# Minibinder designs against a TfoX N-terminal domain-containing protein

The target was a TfoX N-terminal domain-containing protein from Alphaproteobacteria.

Target sequence: MQRFVAPLPETREVAIMAKAEPSAFVRHIQDELSDLGPVQIDRFFGGWAYVVADKRFAVSIKDRLYFRVDQALKDALITEGCQPFTYEKGGKTVVVHRFYEAPVDCLDDRDALLHWAGRALSAEDDELRG

Starting binder: QSESEVEDAIEFAKAYLEDPEHDPEEAKYSIEYALEFFRRFLEENDELSEEMKKKVEAVIPILEKLLEAYKKKNQ

All structures and outcomes described here were computed, with each design judged at its predicted interface, and none was measured.

## 1. D19P

D19P gave a predicted loss against the starting binder and was dropped. Asp19, in the loop between the binder's first two helices, had formed a salt bridge with target Lys62, which proline could not replace. In helix 1, binder Glu11 also lost target Tyr87 and Val96, suggesting that the rigid proline disturbed more than one charge pair.

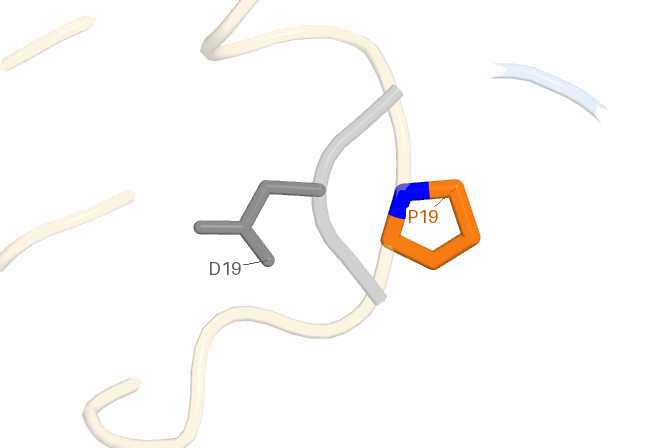
D19P with the old binder overlaid on the new pose, the old side chain gray and the new one orange, and no target residue (blue in other close-ups) near enough to draw. Only one of the repeated predictions is pictured each time, with dashes for its possible hydrogen bonds; the discussion ignores those that don't recur across predictions.

## 2. Y29Q

Y29Q was predicted to be harmless, and the starting binder remained the running best. Neither tyrosine nor glutamine at this helix 2 position held a steady contact with the target.

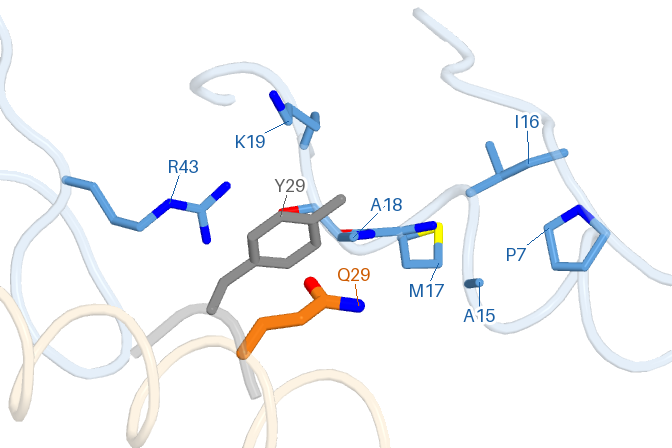
Y29Q near target Ile16, Ala18, Lys19 and Arg43.

## 3. R40Y

R40Y made no appreciable predicted difference and was not kept. The pose shifted, but neither the charged nor the aromatic side chain engaged the target steadily from this part of helix 2.

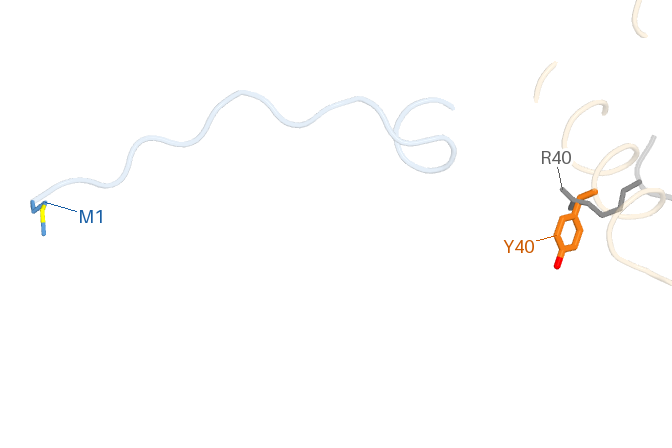
R40Y near target Met1.

## 4. S4K + Y16F

S4K + Y16F left the prediction about level and was set aside. In helix 1, Ser4 had hydrogen-bonded to target Arg68 and Asp125, whereas lysine lay against target Asp125 and Asp126. Phe16 covered target Phe45 and Gly46 as tyrosine had, so that packing appeared not to need the hydroxyl.

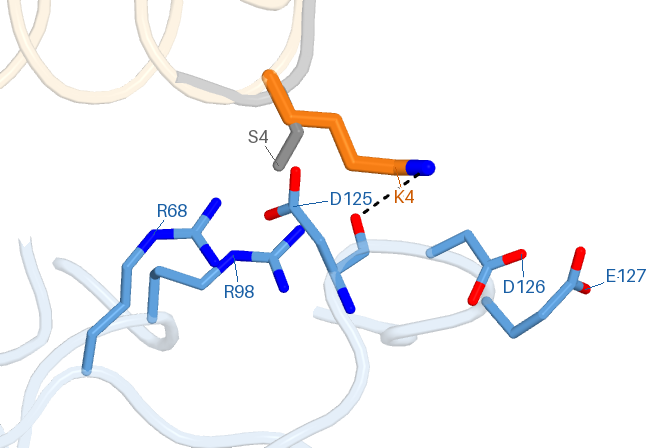
S4K with target Arg68, Arg98, Asp125, Asp126 and Glu127.

## 5. E5W

E5W was neutral in the prediction and was not adopted. Glu5 in helix 1 had only grazed target Arg68, while tryptophan rested against target Phe44 and Arg56. Binder Gln1 also reached target Lys55 and the Arg56 backbone. Why these additions brought no benefit was unclear.

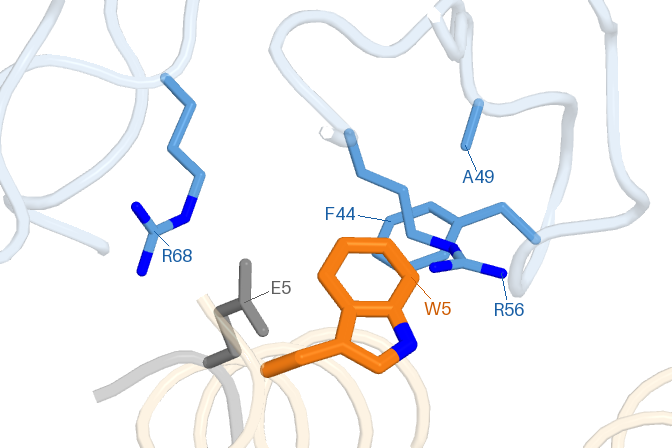
E5W with target Phe44, Ala49, Arg56 and Arg68.

## 6. A15D + Y29L

A15D + Y29L was predicted to be harmful and was discarded. Ala15 in helix 1 had sat against target Phe85 and Tyr87, and aspartate put a charge against those same rings. Leu29 gained contact with target Arg43, but binder Phe12 lost target Val59 and binder Glu18 lost target Tyr87. The cost of stripping water from the carboxylate was a plausible cause, although neither edit was tested alone.

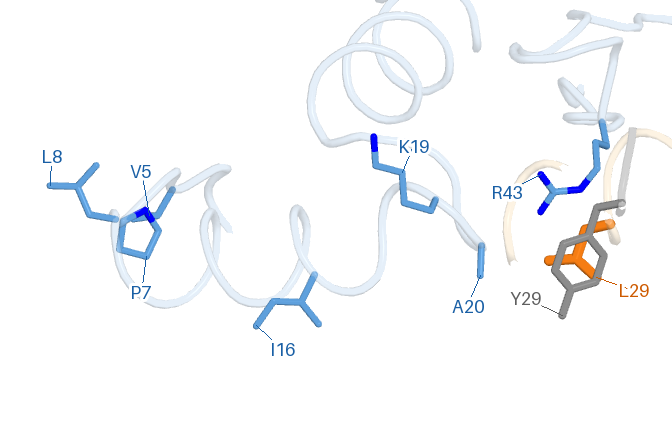
Y29L near target Ile16, Lys19, Ala20 and Arg43.

## 7. Q1V + D8G

Q1V + D8G produced a predicted loss, leaving the running best unchanged. The binder's first residue only brushed target Arg56 in either form. Asp8 in helix 1, however, had paired with target Arg68 and leaned on target Phe99. Glycine gave up the salt bridge and most of that packing, which probably outweighed new contacts from binder Glu5 to target Arg56 and Arg68.

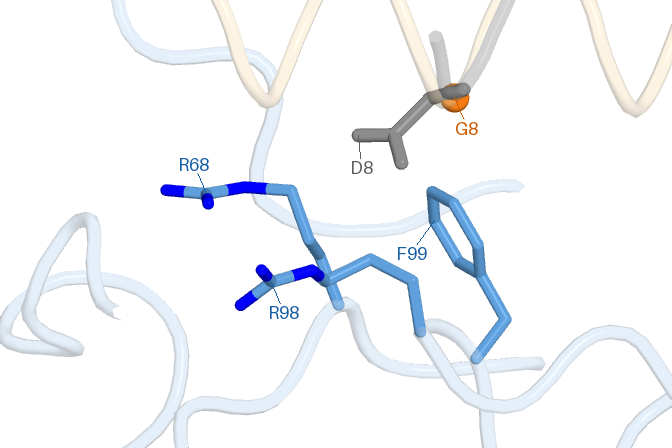
D8G with target Arg68, Arg98 and Phe99.

## 8. S4D + D23E

S4D + D23E brought neither a predicted gain nor a loss and was not kept. Asp4 gave up the serine's hydrogen bonds and placed a negative charge beside target Asp125, with no evident net penalty. In the binder's loop, Asp23 had scarcely reached target Lys19, and glutamate found no lasting partner.

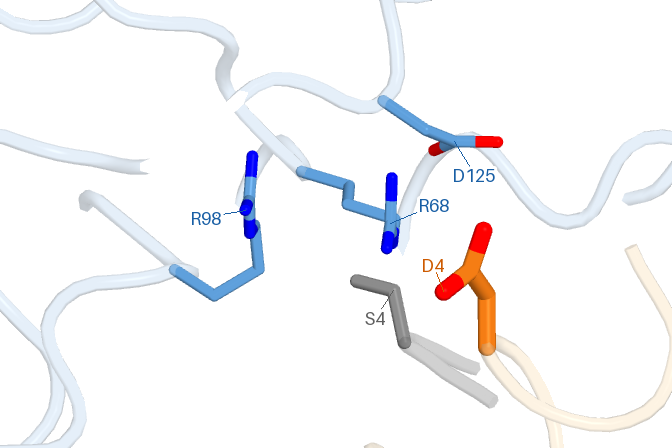
S4D with target Arg68, Arg98 and Asp125.

## 9. S4A + Y29Q

The pair S4A + Y29Q was predicted to be harmless but was not carried forward. Ala4 only skimmed target Arg68 and Asp125, and Gln29 again had no steady partner. The serine's hydrogen bonds therefore seemed to contribute little.

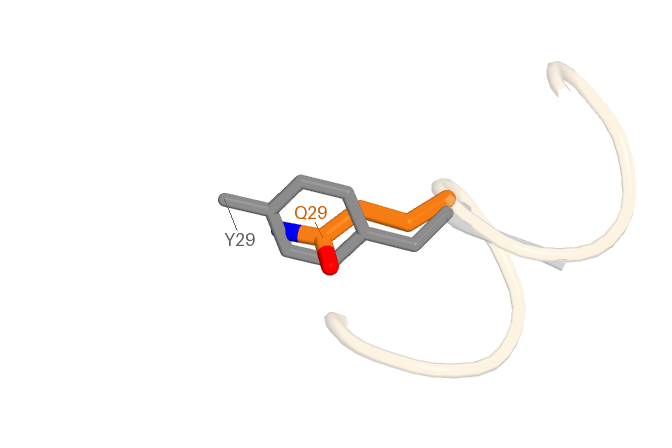
Y29Q with the old binder overlaid on the new pose and no target residue near enough to draw.

## 10. S30D

S30D gave a predicted gain and became the running best. Ser30 in helix 2 had made only glancing contact with target Arg43, Phe45 and Gly46. Aspartate formed a salt bridge with that arginine, and binder Phe38 settled against target Phe45. The charge pair probably anchored helix 2 well enough to offset the hydrogen bonds lost from binder Ser4 to target Arg68 and from binder Glu11 to target Tyr87.

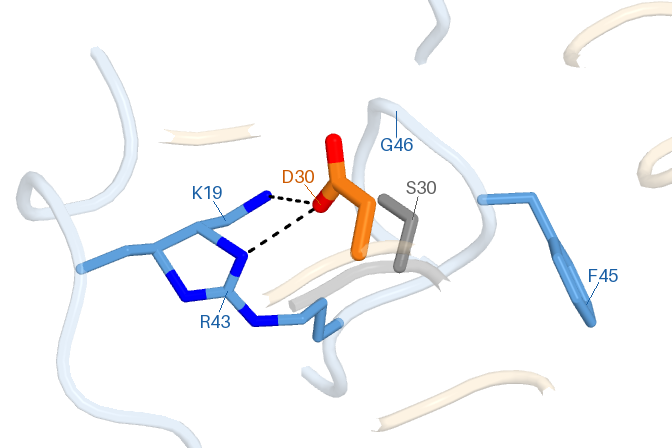
S30D with target Lys19, Arg43, Phe45 and Gly46.

## 11. A15V + F38G

A large predicted loss followed A15V + F38G, and both edits were dropped. Val15 kept the alanine's contacts with target Phe85 and Tyr87. Gly38 in helix 2 lost target Phe45, and binder Tyr33 came off target Arg43. Replacing a large ring with glycine may have weakened both the packing and the helix, though crowding by the branched valine could not be excluded.

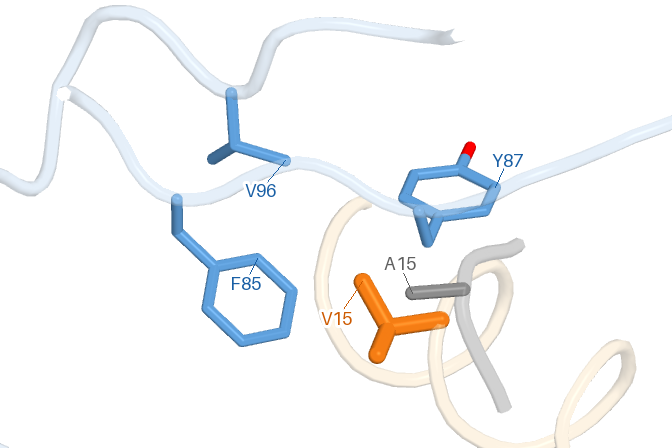
A15V with target Phe85, Tyr87 and Val96.

## 12. S4A

On its own, S4A was predicted to be harmless, and the running best kept its serine. Alanine removed the hydrogen bond to target Asp125, isolating what the earlier pairs had suggested: this bond was dispensable.

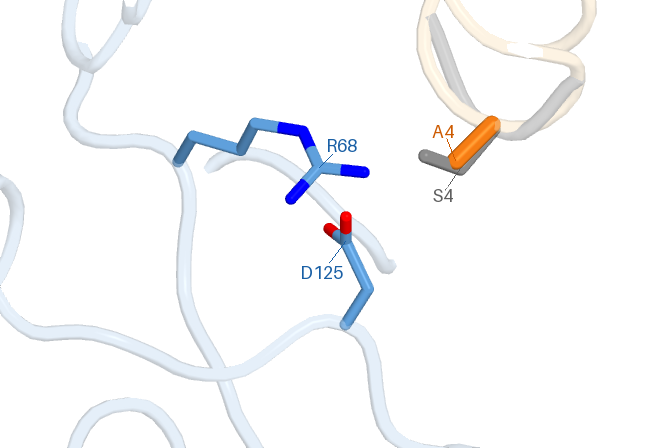
S4A with target Arg68 and Asp125.

## 13. Y29Q + F37M

Y29Q + F37M delivered a large predicted gain and became the running best. With Asp30 in place, binder Tyr29 had been lying against target Ile16 and Lys19. Glutamine instead used its amide to hydrogen-bond to target Arg43 and the backbone of target Ala18 and Ala20. Further along helix 2, flexible Met37 fitted against target Phe45, which Phe37 had hardly reached.

Y29Q had been neutral before Asp30 arrived, so its new bonds may have depended on that neighbor or on Met37. No design separated the two edits in this setting.

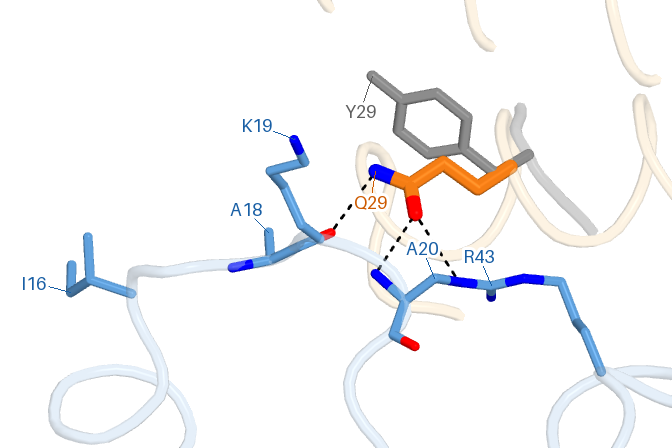
Y29Q with target Ile16, Ala18, Lys19, Ala20 and Arg43.

## 14. E5Y + F38L

E5Y + F38L was predicted to be very harmful and was discarded. Tyr5 lay along target Arg56 and hydrogen-bonded to its backbone, where glutamate had made little contact. Leu38 lost the phenylalanine's contact with target Phe45, and binder Ala9 and Phe12 left that ring too. Loosened packing around it seemed the likeliest cause, but either edit could have contributed.

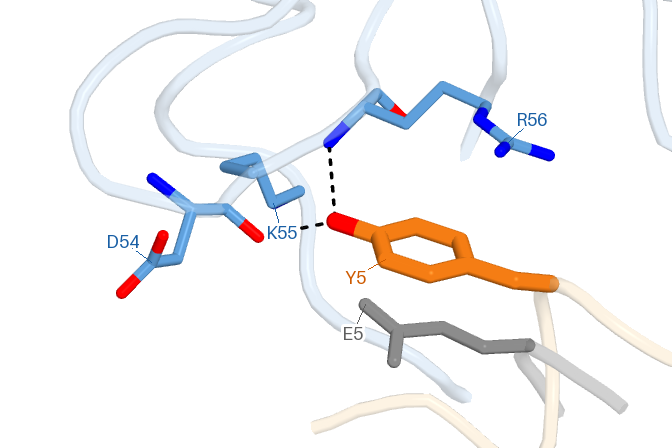
E5Y with target Asp54, Lys55 and Arg56.

## 15. D8E

D8E resulted in a predicted loss, so Asp8 stayed. Glutamate preserved the salt bridge to target Arg68 and the packing on target Phe99, and added a bridge to target Arg98. It also came close to the like charge of target Asp125. The longer, more flexible side chain may have fitted this site less well despite its extra partner.

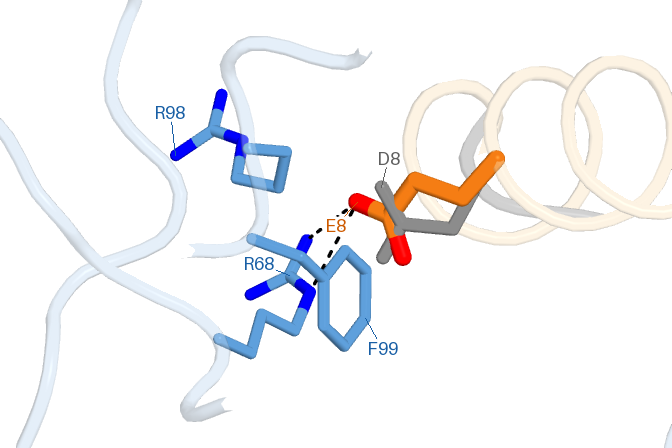
D8E with target Arg68, Arg98 and Phe99.

## 16. D8W + E18Y

D8W + E18Y incurred a large predicted loss and was dropped. Trp8 spread over target Phe44, Arg56, Arg98 and Phe99 but sacrificed the salt bridge to target Arg68. Tyr18, at the end of helix 1, touched target Tyr87 and Lys89 as glutamate had. Binder Ala9 also lost target Phe45, and binder Gln29 lost its bond to target Arg43. Bulk seemed a poor substitute for charge, although the edits shared the result.

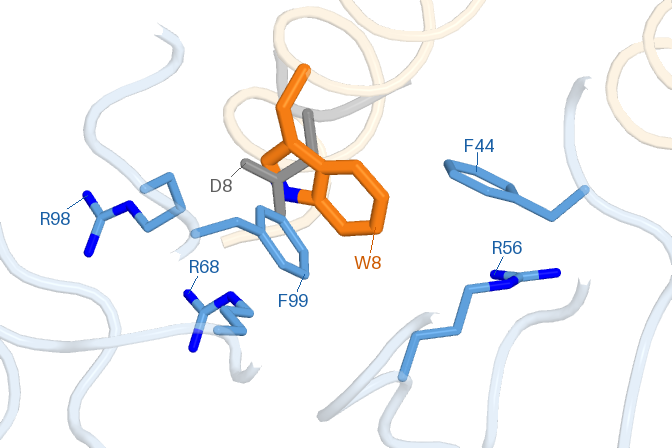
D8W with target Phe44, Arg56, Arg68, Arg98 and Phe99.

## 17. A9V + Y33G

A9V + Y33G was predicted to be helpful and became the running best. Val9 in helix 1 met target Phe45 as alanine had, but with a larger nonpolar side chain. Gly33 in helix 2 gave up the tyrosine's packing on target Arg43. That arginine gained a salt bridge from binder Glu26 while losing its bond to binder Gln29.

Binder Ser2 and Ser4 gained hydrogen bonds to target Asp125 and Arg98, respectively, and binder Phe38 drew back from target Phe45. Removing the tyrosine may have let the helices reseat, or valine may have filled space better; neither edit was tested alone.

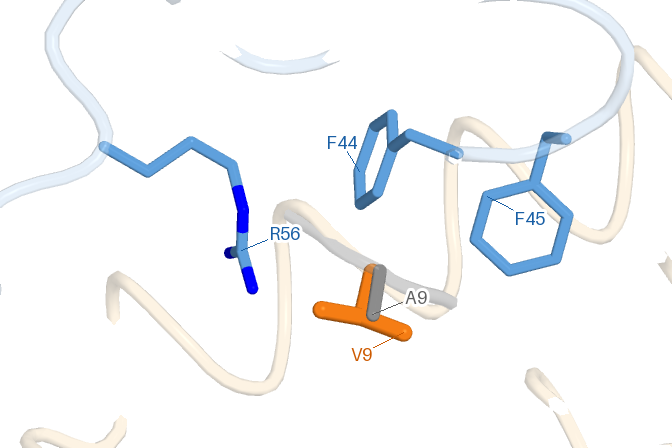
A9V with target Phe44, Phe45 and Arg56.

## 18. D8E + F38L

D8E + F38L led to a large predicted loss and was not kept. Glu8 bridged target Arg56 as well as Arg68, while Leu38 lost the faint contact with target Phe45. Binder Glu26 and Gln29 both let go of target Ala20. As before, an added salt bridge from position 8 came without an overall benefit.

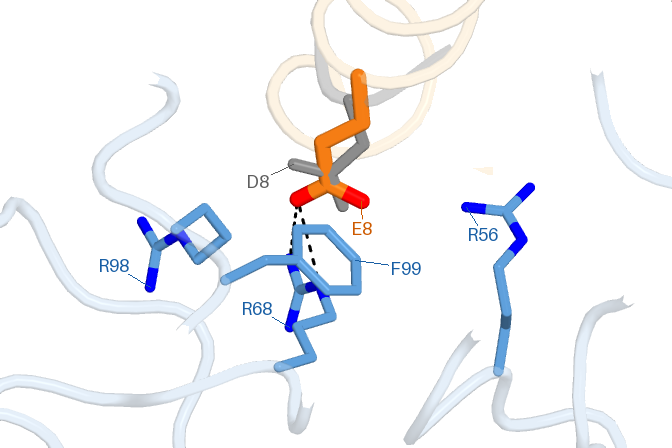
D8E with target Arg56, Arg68, Arg98 and Phe99.

## 19. F38L

F38L alone was predicted to be harmful, though less so than with D8E, and Phe38 was retained. Its fleeting contact with target Phe45 seemed too small to explain the loss. Binder Gln29 also lost its bond to the target Ala20 backbone, so the ring may have helped hold helix 2 in position.

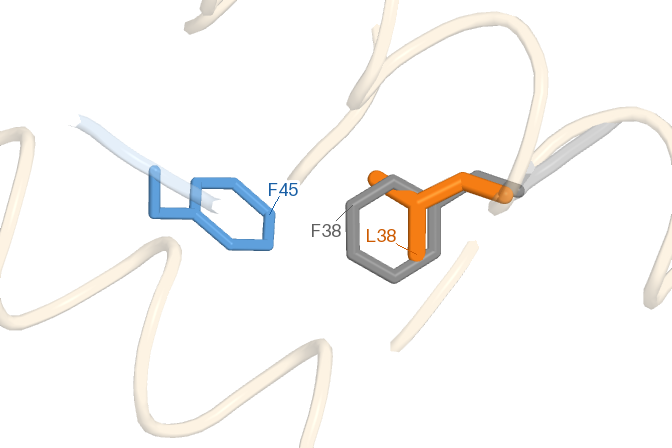
F38L with target Phe45.

## What the predictions favored

The overall best was design 17, carrying A9V + Y29Q + S30D + Y33G + F37M. It showed a large predicted gain over the start, and its interface was modelled with confidence.

Final binder: QSESEVEDVIEFAKAYLEDPEHDPEEAKQDIEGALEMFRRFLEENDELSEEMKKKVEAVIPILEKLLEAYKKKNQ

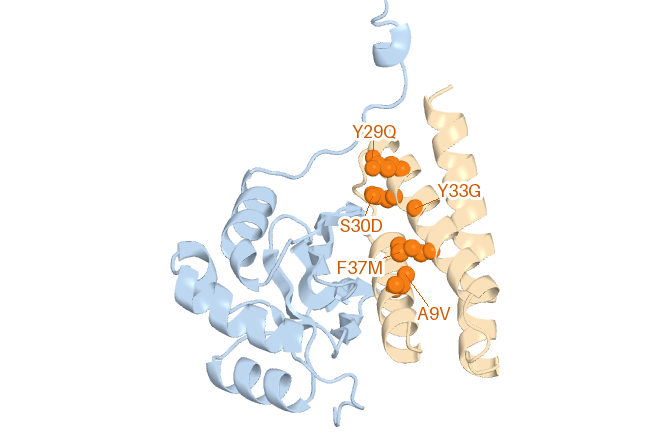
The whole final complex, with the target pale blue, the binder pale orange and the side chains that differ from the start as orange spheres.

The predictions favored nonpolar side chains around target Phe45, supplied by binder Val9, Phe12, Ala13, Tyr16, Ala34 and Met37. Binder Phe12 also reached target Phe44, Val59, Phe85 and Phe99, while the small, uncharged Ala15 sat against target Phe85 and Tyr87.

Around that patch, they favored acids facing the target's basic residues: binder Asp8 for target Arg68, Asp19 for target Lys62, and Glu26 and Asp30 for target Arg43. Binder Gln29 offered an amide to the target backbone at Ala20, but its benefit appeared only in combination, as did those of Met37, Val9 and Gly33. Binder positions 4 and 40 tolerated change without reward.

The predictions argued against proline at binder position 19, against replacing Asp8 even with glutamate, and against shrinking Phe38. Aspartate or valine at position 15 also warranted caution, although each was tried only alongside another edit.